# Sequence variants of a nanobody designed against CutA

The target is the divalent-cation tolerance protein CutA from Candidatus Gottesmanbacteria.

Target sequence: MNIIVVPCKDLKEAKKIARFLTSHKLAVCTNIIPSIISIYRWKGRVEEGREVLLLVKTVKSKLDAAITRIKELHSYGTPDLIHWETSKDVNWLSSWIKDELGK

Starting nanobody, numbered sequentially along the chain: QLQLVETGGGLVKPGGSLRLSCVVSGFEVEFWDLAWVRQAPGKELEWVSSIDGFEMETYYEDSVKGRFTISTDNAKNTLYLQMSSLKPEDTAVYYCARISSITGEFMYWGQGTQVTVSS

Backbone model:
Amino acid sequence: MNIIVVPCKDLKEAKKIARFLTSHKLAVCTNIIPSIISIYRWKGRVEEGREVLLLVKTVKSKLDAAITRIKELHSYGTPDLIHWETSKDVNWLSSWIKDELGK
Amino acid sequence: QLQLVETGGGLVKPGGSLRLSCVVSGFEVEFWDLAWVRQAPGKELEWVSSIDGFEMETYYEDSVKGRFTISTDNAKNTLYLQMSSLKPEDTAVYYCARISSITGEFMYWGQGTQVTVSS
């Protein structure tokens, strides 16, 4: 399984991206954390803001397409999104993901 | 290949009604902000109405409020403008466009459809 971390400006944006990805079989599941505090370095300073966090659960074969569509839908003009592959001891989940996304 | 095709224009008398359609291919109207804009003879482009395709929120230029209704049909991937109580001042070429989520500017214009209101 591949996980993509998507910071969003608000809940509407996160829901829109989530529904697009799941309806287009680019994600099997998404989760929305409706309020986060983001503290980050930007141009030599520490900045703070409030965001919504979208987690996208997908497979490697869908990863590039999902990232492309997230960037298109996103209001930030966001650079590369952080993503990683989960451990391969993840059990029955692989069959469910393959059935829902068609590999 | 993104394509927007406007239809439904024509000649109508003052007080009449028309329904404009914008058939979209290459993207889904449900996920984008869309607009109707118009250009009257000898004038610049004017924003008429817009719709947030995801939450179905609508916005109107003051001179068309209460007379025009913007809507979408997601199953047909089509944007509409229902125009009522038409006035000679509404004479223009009408275009549909997608609104950029990054810049807020209009993009992906159709060919336009002529609306003429005269006696």

All structures and binding effects described here come from computation, not from experiment.

## 1. What does E28I do to binding?

The binder's Glu28, in CDR1, forms a hydrogen bond with the target's His24.

Prediction: Binding is weaker, so the starting design remains the parent sequence. The variant has no reliably modelled position on CutA. Isoleucine's side chain cannot form hydrogen bonds, which may explain the loss.

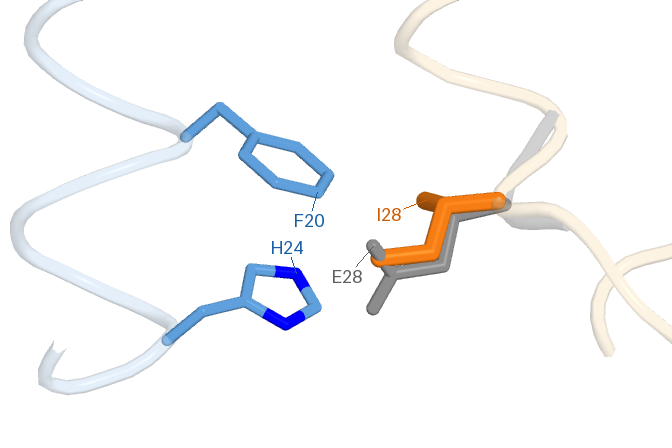
E28I laid onto the parent's pose, with the old side chain in gray, the new one in orange, and target residues Phe20 and His24 in blue. These views use one predicted model apiece and draw its polar contacts as dashes; some don't hold up in repeat predictions, and the text doesn't count them.

## 2. How does I102S fare?

In the binder's CDR3, Ile102 only grazes the target's His74, Ser75 and Gly77.

Prediction: This variant is expected to be a much stronger binder and becomes the parent sequence. Ser102 brushes the same loop, now including Tyr76, and neighbouring Ser101 comes to rest against the target's Leu73. A small polar side chain probably lets CDR3 settle closer than bulky isoleucine does.

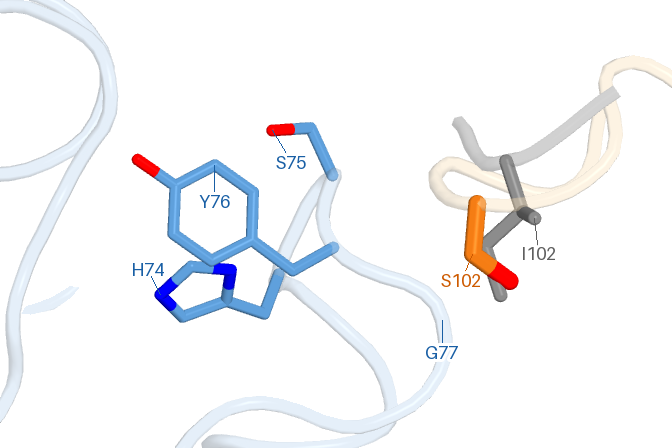
I102S beside target residues His74, Ser75, Tyr76 and Gly77.

## 3. What happens with W32M and S101K together?

The binder's Trp32, in CDR1, lies against the target's Glu72 and Leu73, while Ser101 in CDR3 also touches Leu73.

Prediction: Binding is much weaker, and neither replacement is kept. No dependable bound arrangement emerges. Losing the broad ring or crowding a long, charged lysine beside Leu73 could each be responsible.

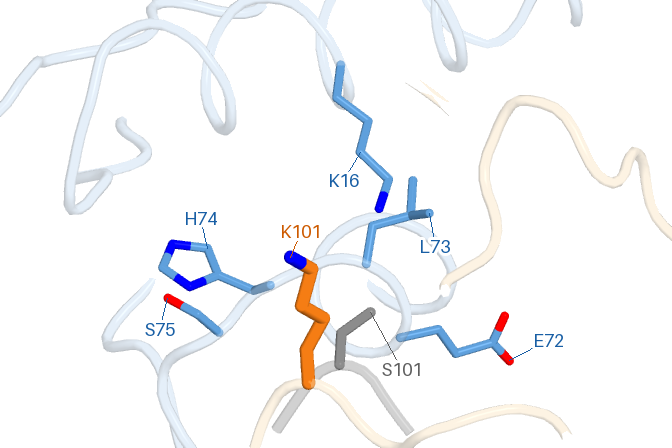
S101K with target residues Lys16 and Glu72 through Ser75.

## 4. What is the effect of E28S?

Serine replaces the binder's Glu28, the hydrogen-bond partner of the target's His24.

Prediction: The variant is expected to be a weaker binder and is set aside. Ser28 makes no lasting contact, although the binder's Phe31 now touches His24. Serine is polar, but probably too short to bridge the gap.

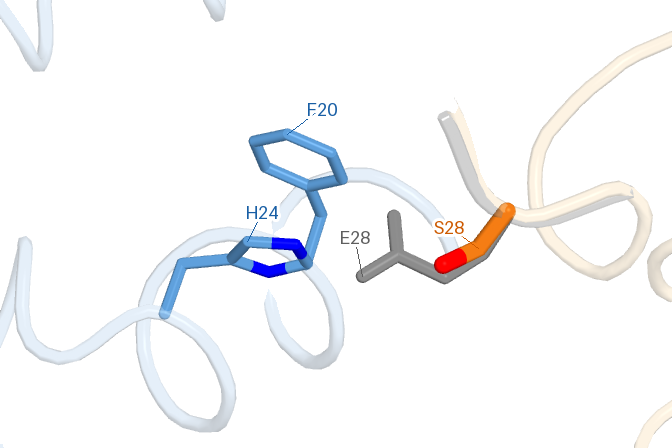
E28S near target residues Phe20 and His24.

## 5. How does S101P compare?

Proline replaces the binder's Ser101, which rests against the target's Leu73.

Prediction: Binding is stronger, and S101P joins I102S in the parent sequence. Pro101 keeps the Leu73 contact, and the binder's Asp52 gains packing against its salt-bridge partner, the target's Lys12. Proline's nonpolar ring likely suits leucine and may also steady CDR3.

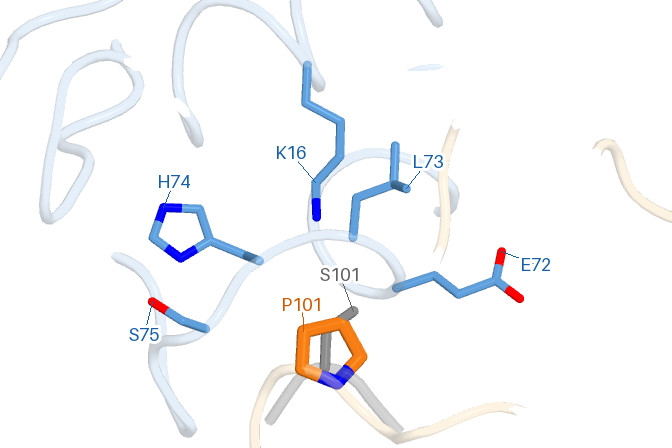
S101P with target residues Lys16 and Glu72 through Ser75.

## 6. What comes of pairing E28D with W32Y?

In CDR1, Glu28 bonds to the target's His24, and Trp32 covers the target's Glu72 and Leu73.

Prediction: The pair is expected to give a weaker binder, so the parent sequence stands. Asp28 retains the His24 bond, while Tyr32 keeps the packing and adds hydrogen bonds to the target's Arg69 and Glu72. The binder's Phe31 and Pro101 gain contacts with the target's His24 and His74, respectively, but its Asp52 loses packing against Lys12. These mostly richer contacts do not explain the decline.

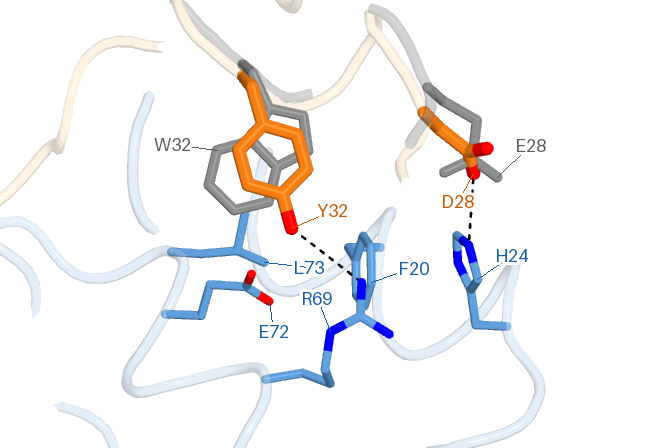
E28D and W32Y among target residues Phe20, His24, Arg69, Glu72 and Leu73.

## 7. What do F54Y and E55T do together?

In CDR2, Phe54 lies across the target's Lys15, Lys16 and Arg19, and Glu55 touches Lys12 on the same helix.

Prediction: Binding is much weaker, and both replacements are dropped. The complex cannot be modelled with confidence. Removing a negative charge beside this basic helix may hurt, as may adding a hydroxyl to the ring, but this variant cannot separate the two.

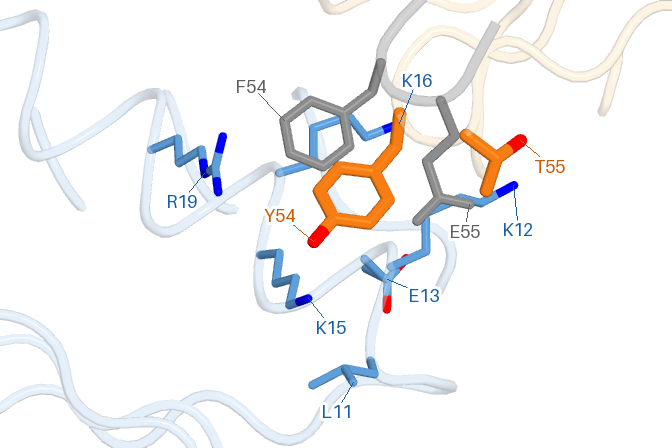
F54Y and E55T laid onto the parent's pose, near target residues including Lys12, Lys15, Lys16 and Arg19.

## 8. How does D33Y affect binding?

The binder's Asp33, in CDR1, has no consistent contact with CutA.

Prediction: A much weaker binder is expected, and Asp33 stays. The variant finds no convincing placement on the target. Existing contacts offer no explanation, though the acid may complement the target's nearby lysines or support the loop's shape.

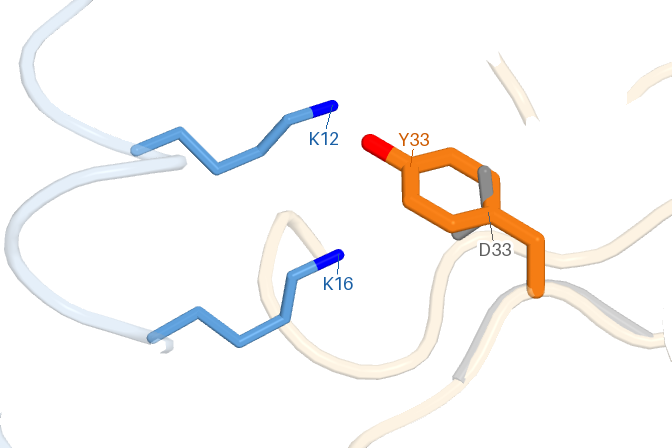
D33Y laid onto the parent's pose, with target residues Lys12 and Lys16.

## 9. What follows from W32Y with P101G?

The binder's Trp32 touches the target's Glu72 and Leu73, and its Pro101 shares the Leu73 contact.

Prediction: Binding is much weaker, leaving the parent sequence unchanged. Tyr32 preserves the packing and hydrogen-bonds to Glu72, but Gly101 leaves Leu73 and only skims the target's His74 and Ser75. The binder's Asp52 also loses its packing against Lys12. A looser CDR3 is a plausible cause, though either replacement could contribute.

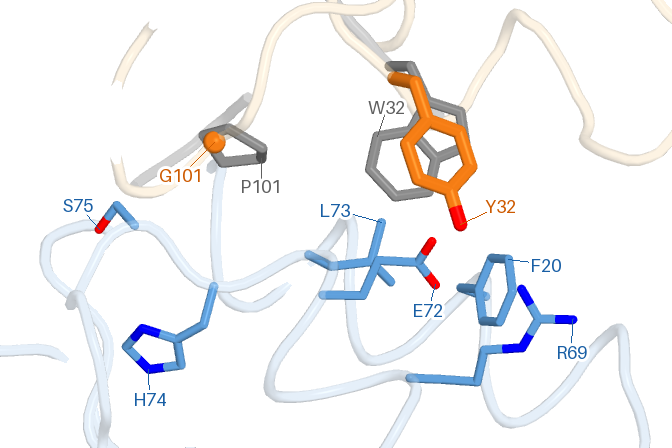
W32Y and P101G with target residues Phe20, Arg69 and Glu72 through Ser75.

## 10. How do E55D and M56G fare as a pair?

In CDR2, Glu55 leans on the target's Lys12, while Met56 has no stable partner on CutA.

Prediction: The variant is expected to be a stronger binder, and both replacements enter the parent sequence. Asp55 keeps the Lys12 contact and adds a salt bridge, while Gly56 stays unengaged. The binder's Phe54 gains packing against Lys12 as Asp52 loses it. The shorter acid may position its charge better, and glycine may ease the turn, but neither is tested alone.

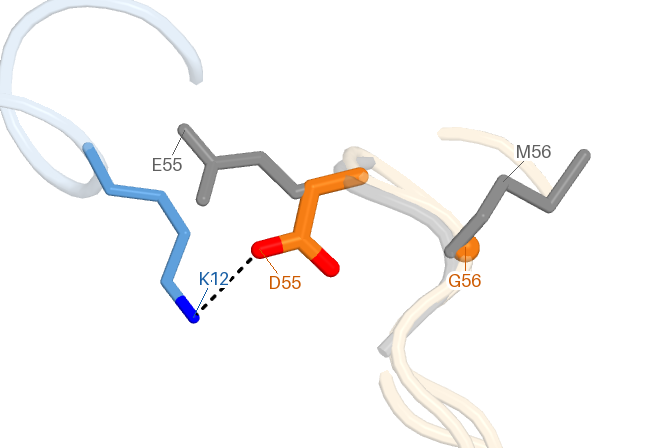
E55D and M56G beside target residue Lys12.

## 11. What does D33T change?

In the current parent sequence, the binder's Asp33 lightly touches the target's Lys16.

Prediction: Binding is much weaker, and threonine is not adopted. The bound arrangement is uncertain. Since both small threonine and large tyrosine do poorly here, the loss of aspartate's charge or structural role seems a likelier cause than bulk.

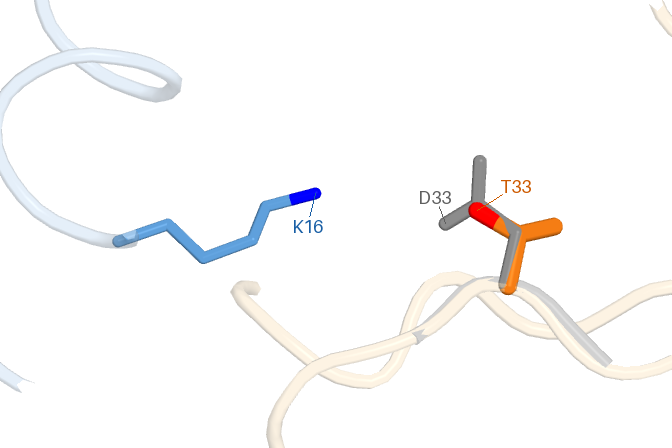
D33T laid onto the parent's pose, near target residue Lys16.

## 12. What happens when F54Y accompanies R98Y?

The binder's Phe54 spans the target's Lys12, Lys15, Lys16 and Arg19. Arg98, in CDR3, forms a salt bridge with the target's Glu72.

Prediction: This variant is expected to be a much weaker binder and is discarded. Tyr54 keeps the same partners, but Tyr98 makes no sustained contact. The missing salt bridge probably matters, although F54Y may share the blame.

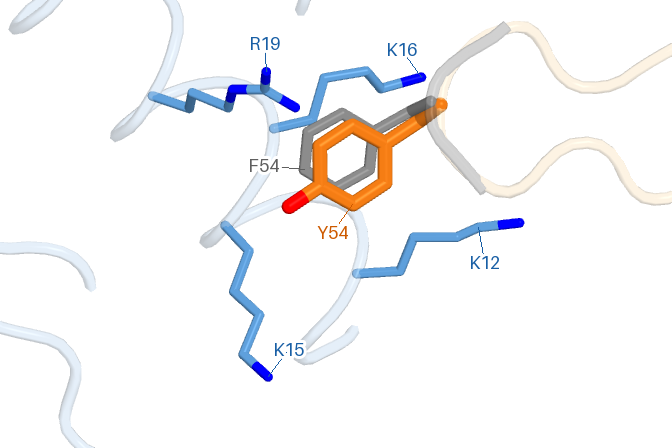
F54Y against target residues Lys12, Lys15, Lys16 and Arg19.

## 13. How does P101N compare?

Asparagine replaces the binder's Pro101, which sits against the target's Leu73.

Prediction: Binding is weaker, so proline stays. Asn101 still touches Leu73 and adds a hydrogen bond to its backbone. That bond apparently does not make up for proline's rigidity and nonpolar surface.

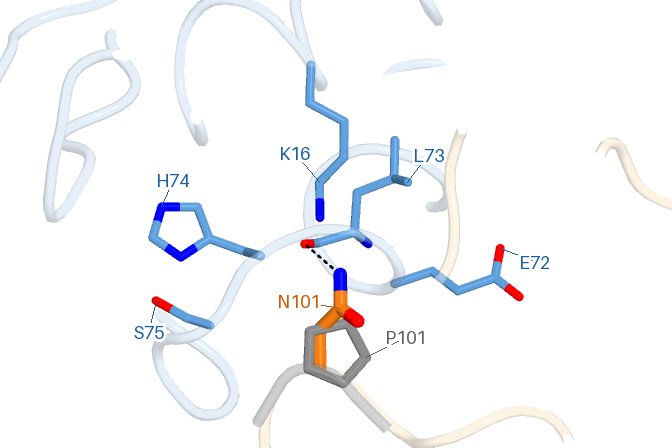
P101N with target residues Lys16 and Glu72 through Ser75.

## 14. What is the effect of E28N?

A shorter, neutral amide replaces the binder's Glu28, which hydrogen-bonds to the target's His24.

Prediction: A much weaker binder is expected, and Glu28 is retained. No trustworthy model of the complex results. Together with the isoleucine and serine variants, this suggests that charge and reach matter here, though it does not explain why asparagine costs so much.

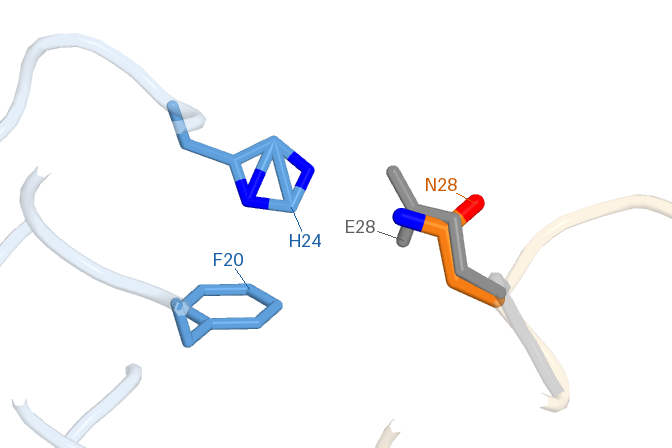
E28N laid onto the parent's pose, near target residues Phe20 and His24.

## 15. What do F54Y and P101N do in combination?

The binder's Phe54 rests on the target's Lys12, Lys15, Lys16 and Arg19, while Pro101 meets the target's Leu73.

Prediction: Binding is much weaker, and the parent sequence holds. Both new residues keep those contacts and add hydrogen bonds, Tyr54 to Arg19 and Asn101 to the Leu73 backbone. Because P101N alone costs less, tyrosine appears to carry its own penalty, perhaps from partly burying its hydroxyl.

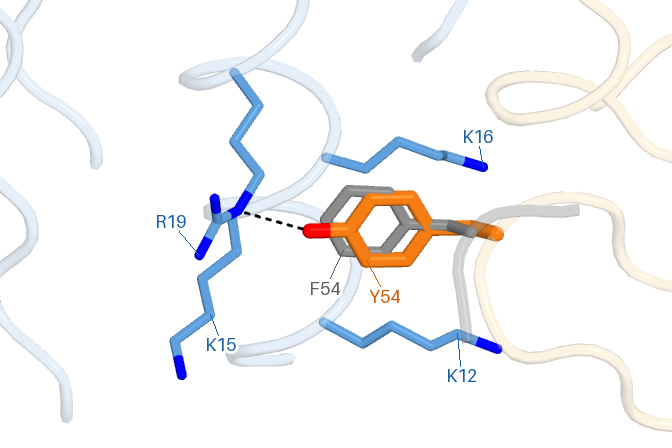
F54Y beside target residues Lys12, Lys15, Lys16 and Arg19.

## 16. What does P101G do alone?

Glycine replaces the binder's Pro101, whose ring contacts the target's Leu73.

Prediction: The variant is expected to be a much weaker binder and is not carried forward. Gly101 loses Leu73 and only grazes the target's His74 and Ser75. Lost packing and added flexibility are the likely causes, and they could also account for variant 9.

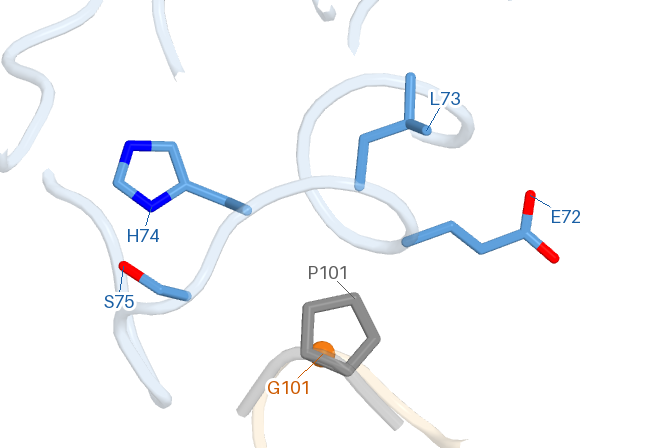
P101G with target residues Glu72, Leu73, His74 and Ser75.

## The best design and what CutA wants from a binder

Variant 10 ranks highest, carrying E55D, M56G, S101P and I102S. Its interface is modelled with confidence, with Ser102 now nestled against the target's Ser75, and its predicted binding is much stronger than that of the starting design.

Final sequence: QLQLVETGGGLVKPGGSLRLSCVVSGFEVEFWDLAWVRQAPGKELEWVSSIDGFDGETYYEDSVKGRFTISTDNAKNTLYLQMSSLKPEDTAVYYCARISPSTGEFMYWGQGTQVTVSS

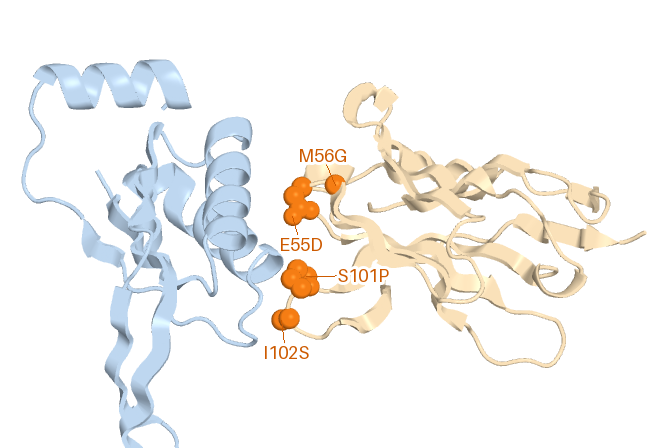
The whole final complex, with the target in pale blue, the binder in pale orange, and side chains that differ from the start as orange spheres.

Against CutA's basic helix, the predictions favor acids beside nonpolar rings. The binder's Asp52 and Asp55 pair with the target's Lys12, with Gly56 following in CDR2. Its Phe54 lies along the lysine and arginine side chains, and its Phe31 covers the target's Arg19 and Phe20. Glutamate is preferred at binder position 28 for reaching His24, as is aspartate at 33 despite little direct contact.

Around the target's Glu72, Leu73 and the following loop, the predictions favor a binder with Trp32 for broad packing, Arg98 for a salt bridge, rigid Pro101 and small Ser102. They argue against removing the CDR1 acids at 28 and 33, placing tyrosine at 54 or glycine at 101, and trading well-fitted nonpolar side chains for extra hydrogen bonds.